# Side-chain swaps in a minibinder against an FMN reductase-like protein

The target was an NADPH-dependent FMN reductase-like domain-containing protein from a Gammaproteobacteria bacterium.

Target sequence: MQVCSWFDRRRTVPSFLCFCGSARAASFNQLTLDVLTDAVQATGAEVTRISLRDVGAPLYDGDLEAEQGQPDGIKRLRRAIEAHNGLLIGCPEYNGYITPLLLNTLNWATRSESATPDLAPFRNKLVVISSTSPGSLGGMRASRELHNFMTGTGALVLPQVFSIPRALDAFDDDGNLTDDRALGQAEVIAARLVDMASRLA

Starting binder: GDEEFERIRRAFAAVAEEYGDLDDDDIESMARAVYKRARRRGLDIEEVAELGAQALEQYFENGGDQAPLERFRAFLRNSRRR

This is the structural model for those sequences.
């Protein structure tokens, strides 16, 4: 009987799946998510970036699901969620709430291929939310709603939202965040996220 | 100058006052960022103020869709008008 498996355990780097509820290139919310994502990568963690446009889920409808089954993009998304230690989610605000694209995609992702509820991909999944707006709230209304949604799926949502106020002032012409305090916050959040992921692995 | 900055600030303030979602410090920060960029690119301040106010109004009217503000930022960055 070999005992060396206890001491030879391979440690993998933590991995995170990143997507923004805005599909527009260089949107303020994508720029904000990129700051957080870059901070996570700087720790040595792996990051997979996807576009919800490429997931391509139609509006959820129970009759559509019964007739056509789970969309292929949702099957891929669910497998990606399962394969990563955590999620970095950019949360645009629309009427104080989560955007239709993000909400619809996440709702589909709570469904199994057998057209039943299945939250297993989300259970104990680490989640960090980013947001921004032109004012001082920085997207806090919508990010609070997304926090509630993700907690309801069984995810472990970090209480710190990476929120960037005053988006028109926050980013220089190259799309770089210029506020050193905000950059420091991204580093702190990234370090906590990676530490938690390592402990849960 | 002070008059050019104030023109931009007042344009944003007029829109924000109608909708009530941005405070004076938010407007000051926005106007300063826009003015610095417009000045650096040599843009017509009156046009910048008008386009900026229009973008902010569209942001509010479209439920907080940031696309109009993103397009306005792209205009300022690309210096398409001098």

All structures and outcomes here were computed, and none was measured in a lab.

## Arg77Lys

Swapping Arg77 for lysine in the binder's fourth helix raised predicted affinity. Arginine had only rested against the target's Asp173, whereas lysine also hydrogen-bonded to its backbone, perhaps because the shorter side chain placed its tip better. The binder's Gln66 also settled against target Ser133 and Pro134, giving up a hydrogen bond to Asn29. This candidate became the template, the best design so far and the base for further swaps.

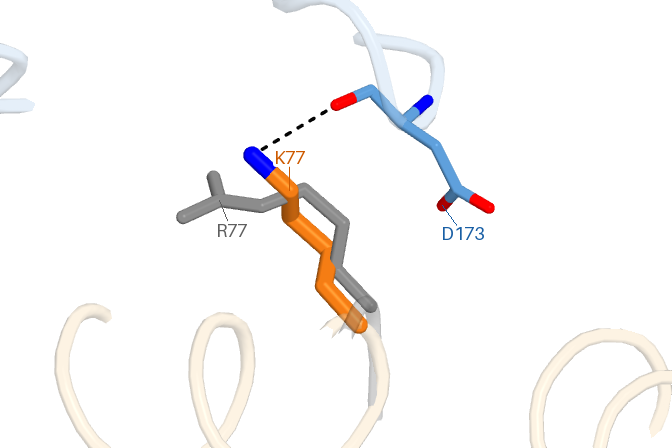
Arg77Lys beside target Asp173, with the old side chain in gray, the new one in orange and target residues in blue. Each close-up shows one of several predicted models, with close polar atoms joined by dashes; some don't hold up in repeat predictions, and the text doesn't count them.

## Glu70Asp

Predicted binding was far weaker with Glu70Asp, also in the fourth helix. Glutamate had formed a salt bridge with target Arg24, lain against Ser27 and Phe28, and hydrogen-bonded to the Phe28 backbone. With aspartate, the binder could not be placed reliably. The charge was unchanged, so glutamate's extra reach probably mattered.

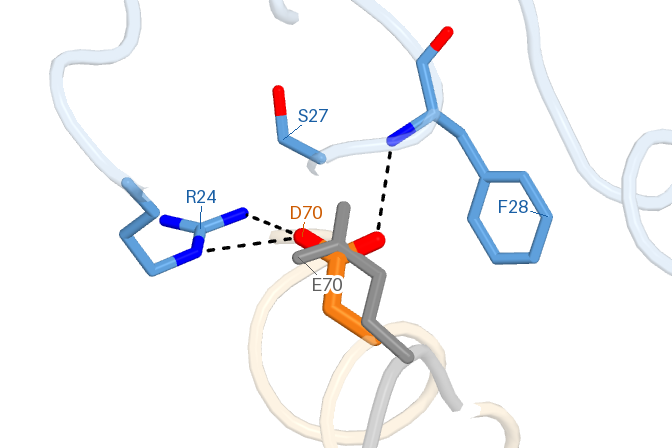
Glu70Asp with target Arg24, Ser27 and Phe28.

## Arg37Phe

Arg37Phe, in the second helix, weakened the modelled interaction. Arginine had hydrogen-bonded to the target backbone at Leu168 and Phe171 and formed a salt bridge with Asp173. Phenylalanine, with no charge or side-chain donors, merely leaned on Asp173. The binder's Arg73 picked up contacts with Leu168 and Phe171, apparently too little to compensate.

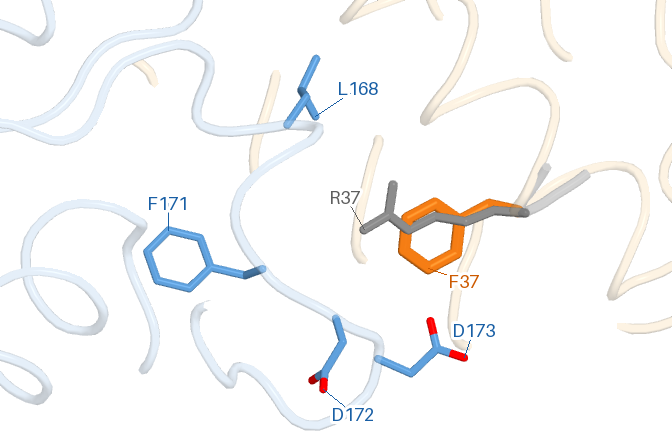
Arg37Phe with target Leu168, Phe171, Asp172 and Asp173.

## Gly63Tyr and Ala67Glu

Together, Gly63Tyr and Ala67Glu gave much lower predicted affinity. The binder's loop residue Gly63 had made a backbone-to-backbone hydrogen bond with target Asn95, while Ala67, in the fourth helix, had sat against Arg24. The binder now docked differently, and neither replacement kept a lasting contact. Crowding by larger side chains was plausible, but either swap could have been responsible.

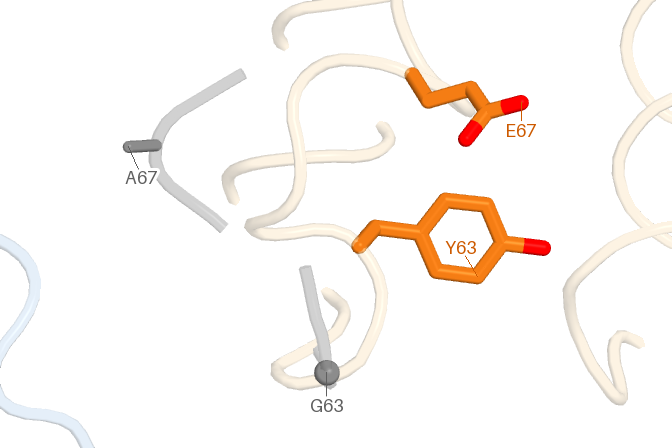
Gly63Tyr and Ala67Glu, with the old binder laid onto the new pose.

## Asp21Glu and Asp25Glu

The modelled interaction grew stronger with Asp21Glu and Asp25Glu. Binder position 21, in a loop, kept its salt bridge with target Arg141. Position 25, in the second helix, went from grazing target Arg166 to forming a salt bridge with it. Longer reach may have helped, though neither swap was tested alone. Both joined the template.

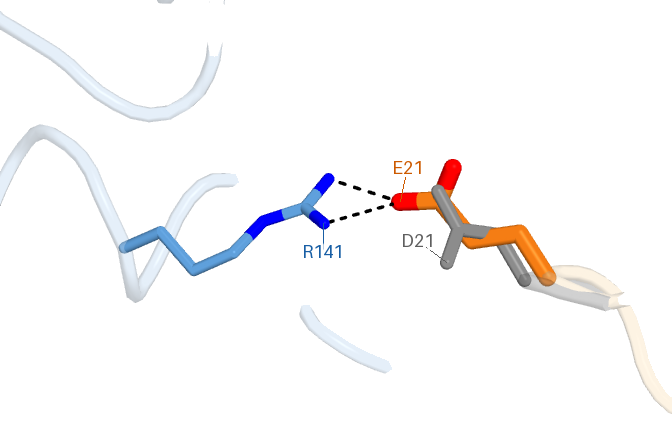
Asp21Glu with target Arg141.

## Arg73Met

Arg73Met, in the fourth helix, strengthened predicted binding. Arginine had touched target Phe28 and hydrogen-bonded to the Asp172 backbone. Methionine nestled against Leu168 instead, a likely better match of nonpolar surfaces. Elsewhere, the binder's Glu25 and Ser29 packed against Arg166 and its Arg32 gained a salt bridge with Asp169, while Arg37 lost its hydrogen bond to Leu168. The swap was carried forward.

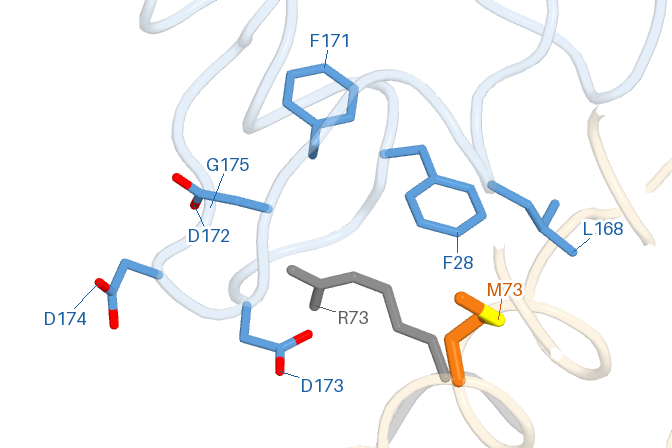
Arg73Met with target residues including Phe28, Leu168 and Asp172.

## Arg7Glu

Predicted affinity was essentially unchanged by Arg7Glu. Neither residue at this first-helix position made lasting contact with the target, which probably explained why a charge reversal mattered so little. The template stayed as it was.

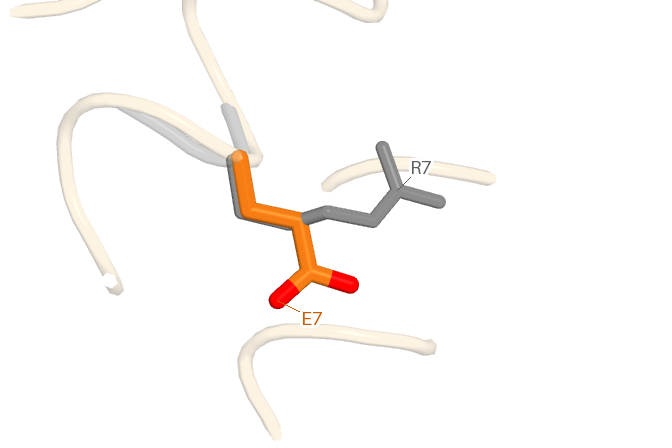
Arg7Glu, with no target residue near enough to draw.

## Glu28Arg

Glu28Arg left predicted binding about level. Although it lay in the binder's second helix, position 28 did not engage the target with either charge. The binder's Glu25 stopped packing against target Arg166 at no evident cost, and the swap was not kept.

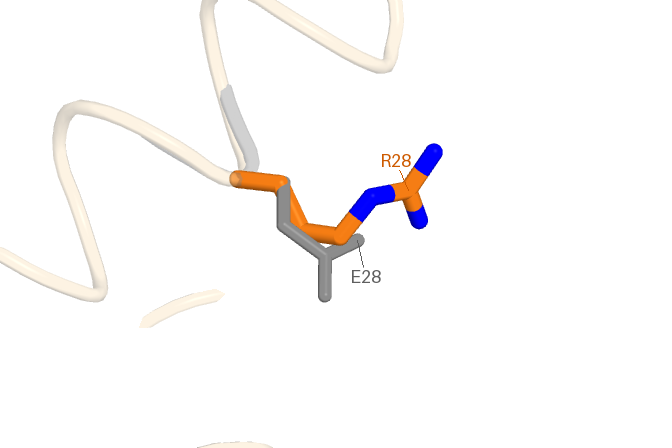
Glu28Arg, with no target residue within drawing range.

## Lys36Arg and Arg40Lys

The modelled interaction held steady with Lys36Arg and Arg40Lys, both in the second helix. Position 36 went from no stable contact to brushing target Asp169. Lysine at position 40 preserved arginine's salt bridge with target Asp173, suggesting that either positive side chain could serve. Neither swap was adopted.

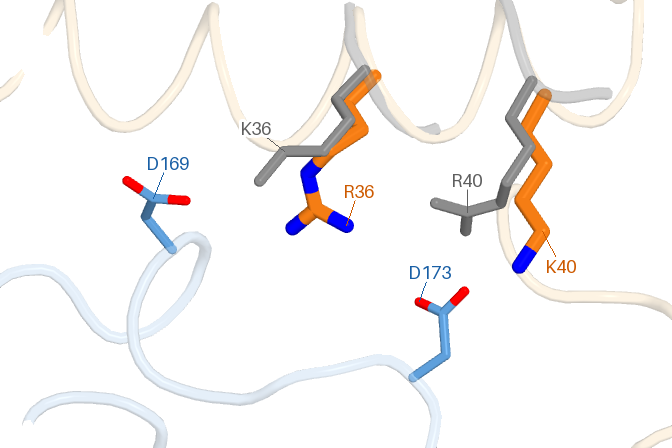
Lys36Arg and Arg40Lys with target Asp169 and Asp173.

## Ala33Glu and Asp65His

Predicted affinity fell sharply with Ala33Glu and Asp65His. In the second helix, Ala33 had fitted against target Asp169, and glutamate brought a like charge up to that acid. In the binder's loop, His65 still touched target Tyr94 but offered Arg24 only a hydrogen bond in place of aspartate's salt bridge. The binder's Arg32 also lost its bridge to Asp169, and Gln66 its contact with Ser133. Both swaps looked electrostatically unfavorable, but their effects could not be separated.

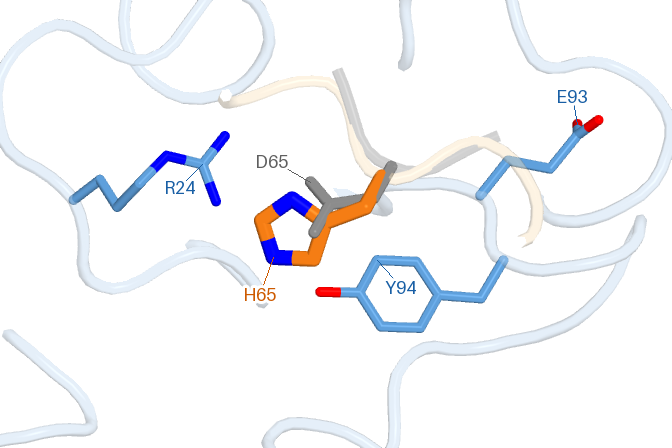
Asp65His with target Arg24, Glu93 and Tyr94.

## Lys36Arg

On its own, Lys36Arg made no real difference to predicted binding. Arginine formed a salt bridge with target Asp169, where lysine had made no lasting contact. The new pairing may have added little because the binder's Arg32 already met that acid. The template kept lysine.

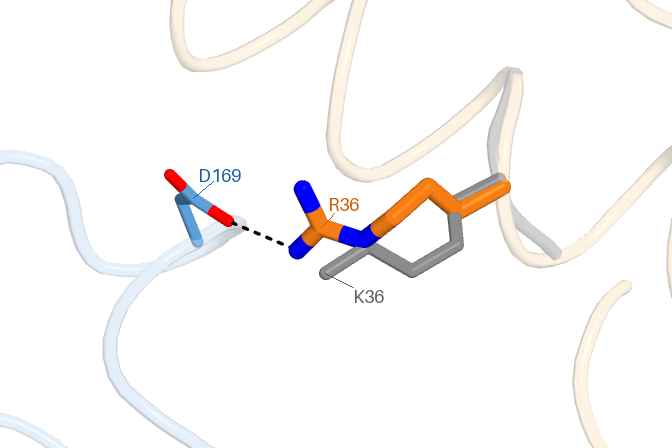
Lys36Arg with target Asp169.

## Phe12Leu

With Phe12Leu, predicted affinity stayed roughly the same. Neither side chain at this first-helix position engaged the target. The binder's Ala33 gained a contact with target Leu168 without evident benefit, and the swap was left out.

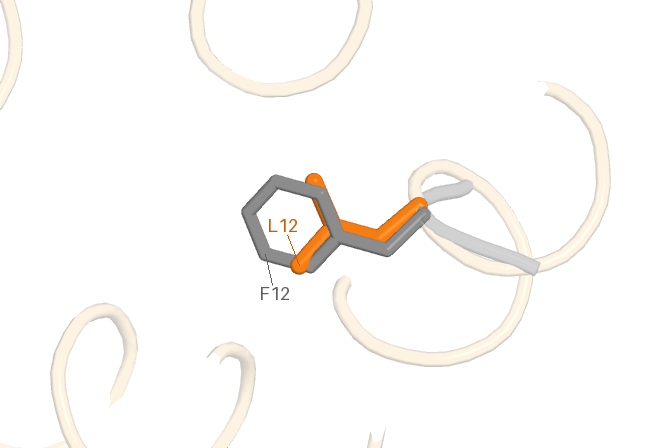
Phe12Leu, with no target residue close enough to show.

## Gln54Glu

Gln54Glu, in the third helix, neither strengthened nor weakened the modelled interaction appreciably. Like glutamine, glutamate made no stable target contact, and the binder's Glu25 again lost its packing against target Arg166. The template was retained.

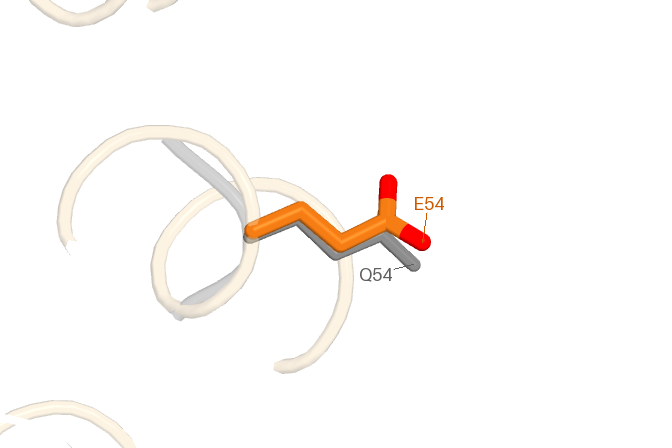
Gln54Glu, with no target residue near enough to appear.

## Asp26Glu

Predicted binding became weaker with Asp26Glu, in the second helix. Aspartate had lain against target Gly135 and Ser136, hydrogen-bonded to the Ser136 backbone and formed a salt bridge with Arg166. Glutamate kept the Gly135 and Ser136 contacts and added a hydrogen bond to the serine, but lost the bridge. The binder's Glu25 and Ser29 also stopped packing against Arg166, and Arg32 lost its bridge to Asp169. The longer acid seemed to unsettle this whole network.

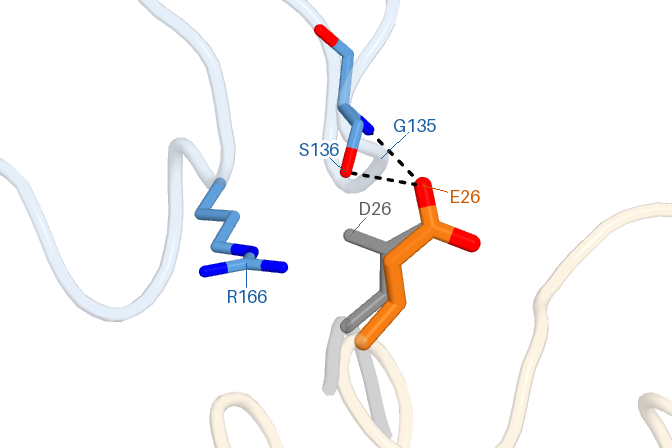
Asp26Glu with target Gly135, Ser136 and Arg166.

## Arg37Asn and Glu70Lys

Combining Arg37Asn with Glu70Lys made the modelled interaction far weaker. Arg37 had held target Asp173 and the Phe171 backbone, while Glu70 had engaged Arg24, Ser27 and Phe28. No dependable binding arrangement emerged for this candidate. Asparagine lacked arginine's charge and reach, and lysine could have repelled Arg24, but the share of each swap was unknown.

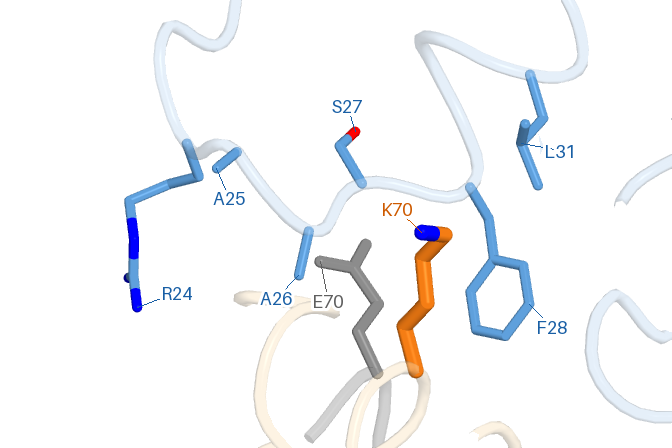
Glu70Lys with target residues including Arg24, Ser27 and Phe28.

## Glu17Ala

Glu17Ala scarcely moved predicted affinity. This first-helix position made no lasting target contact before or after the swap, which was not retained.

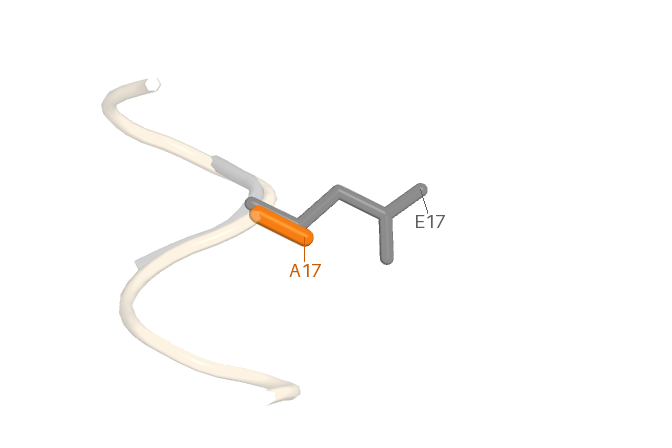
Glu17Ala, with no target residue close enough to draw.

## The final design

The best design carried Asp21Glu, Asp25Glu, Arg73Met and Arg77Lys. Its predicted binding was far stronger than the starting binder's, and its interface was modelled with confidence.

Final binder: GDEEFERIRRAFAAVAEEYGELDDEDIESMARAVYKRARRRGLDIEEVAELGAQALEQYFENGGDQAPLERFMAFLKNSRRR

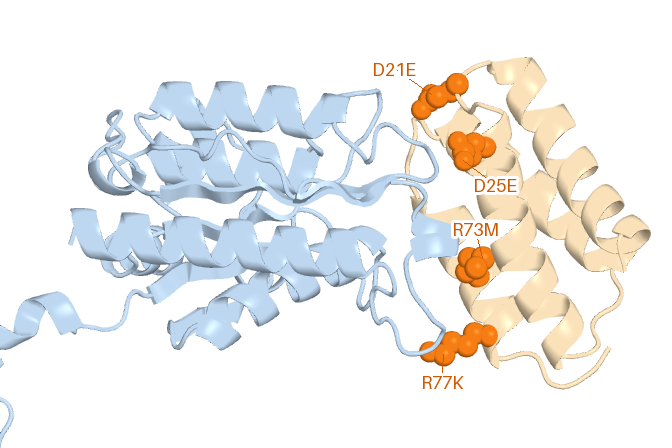
The final complex, with the target in pale blue, the binder in pale orange and side chains that differ from the start as orange spheres.

## What this target wants

The predictions favored acids facing the target's arginines, with length suited to each site. Binder position 70 preferred glutamate against Arg24, while position 26 preferred aspartate against Arg166. Glutamates at 21 and 25 helped as a pair, meeting Arg141 and Arg166, and Asp65 also paired with Arg24.

Around target Asp169 and Asp173, the favored design offered positive side chains: arginine at 32 and 37, lysine at 77, and apparently either at 40. Methionine at 73 joined the binder's Met30 and Leu69 against target Leu168. Binder Tyr59 and Gln66 covered target Pro134, though neither was varied.

The predictions argued against shortening Glu70, lengthening Asp26 or putting phenylalanine at 37. Less certainly, since these were changed only in pairs, they favored keeping binder positions 63 and 67 small, position 65 acidic and position 33 free of negative charge. Swaps at positions that stayed clear of the target brought no predicted gain.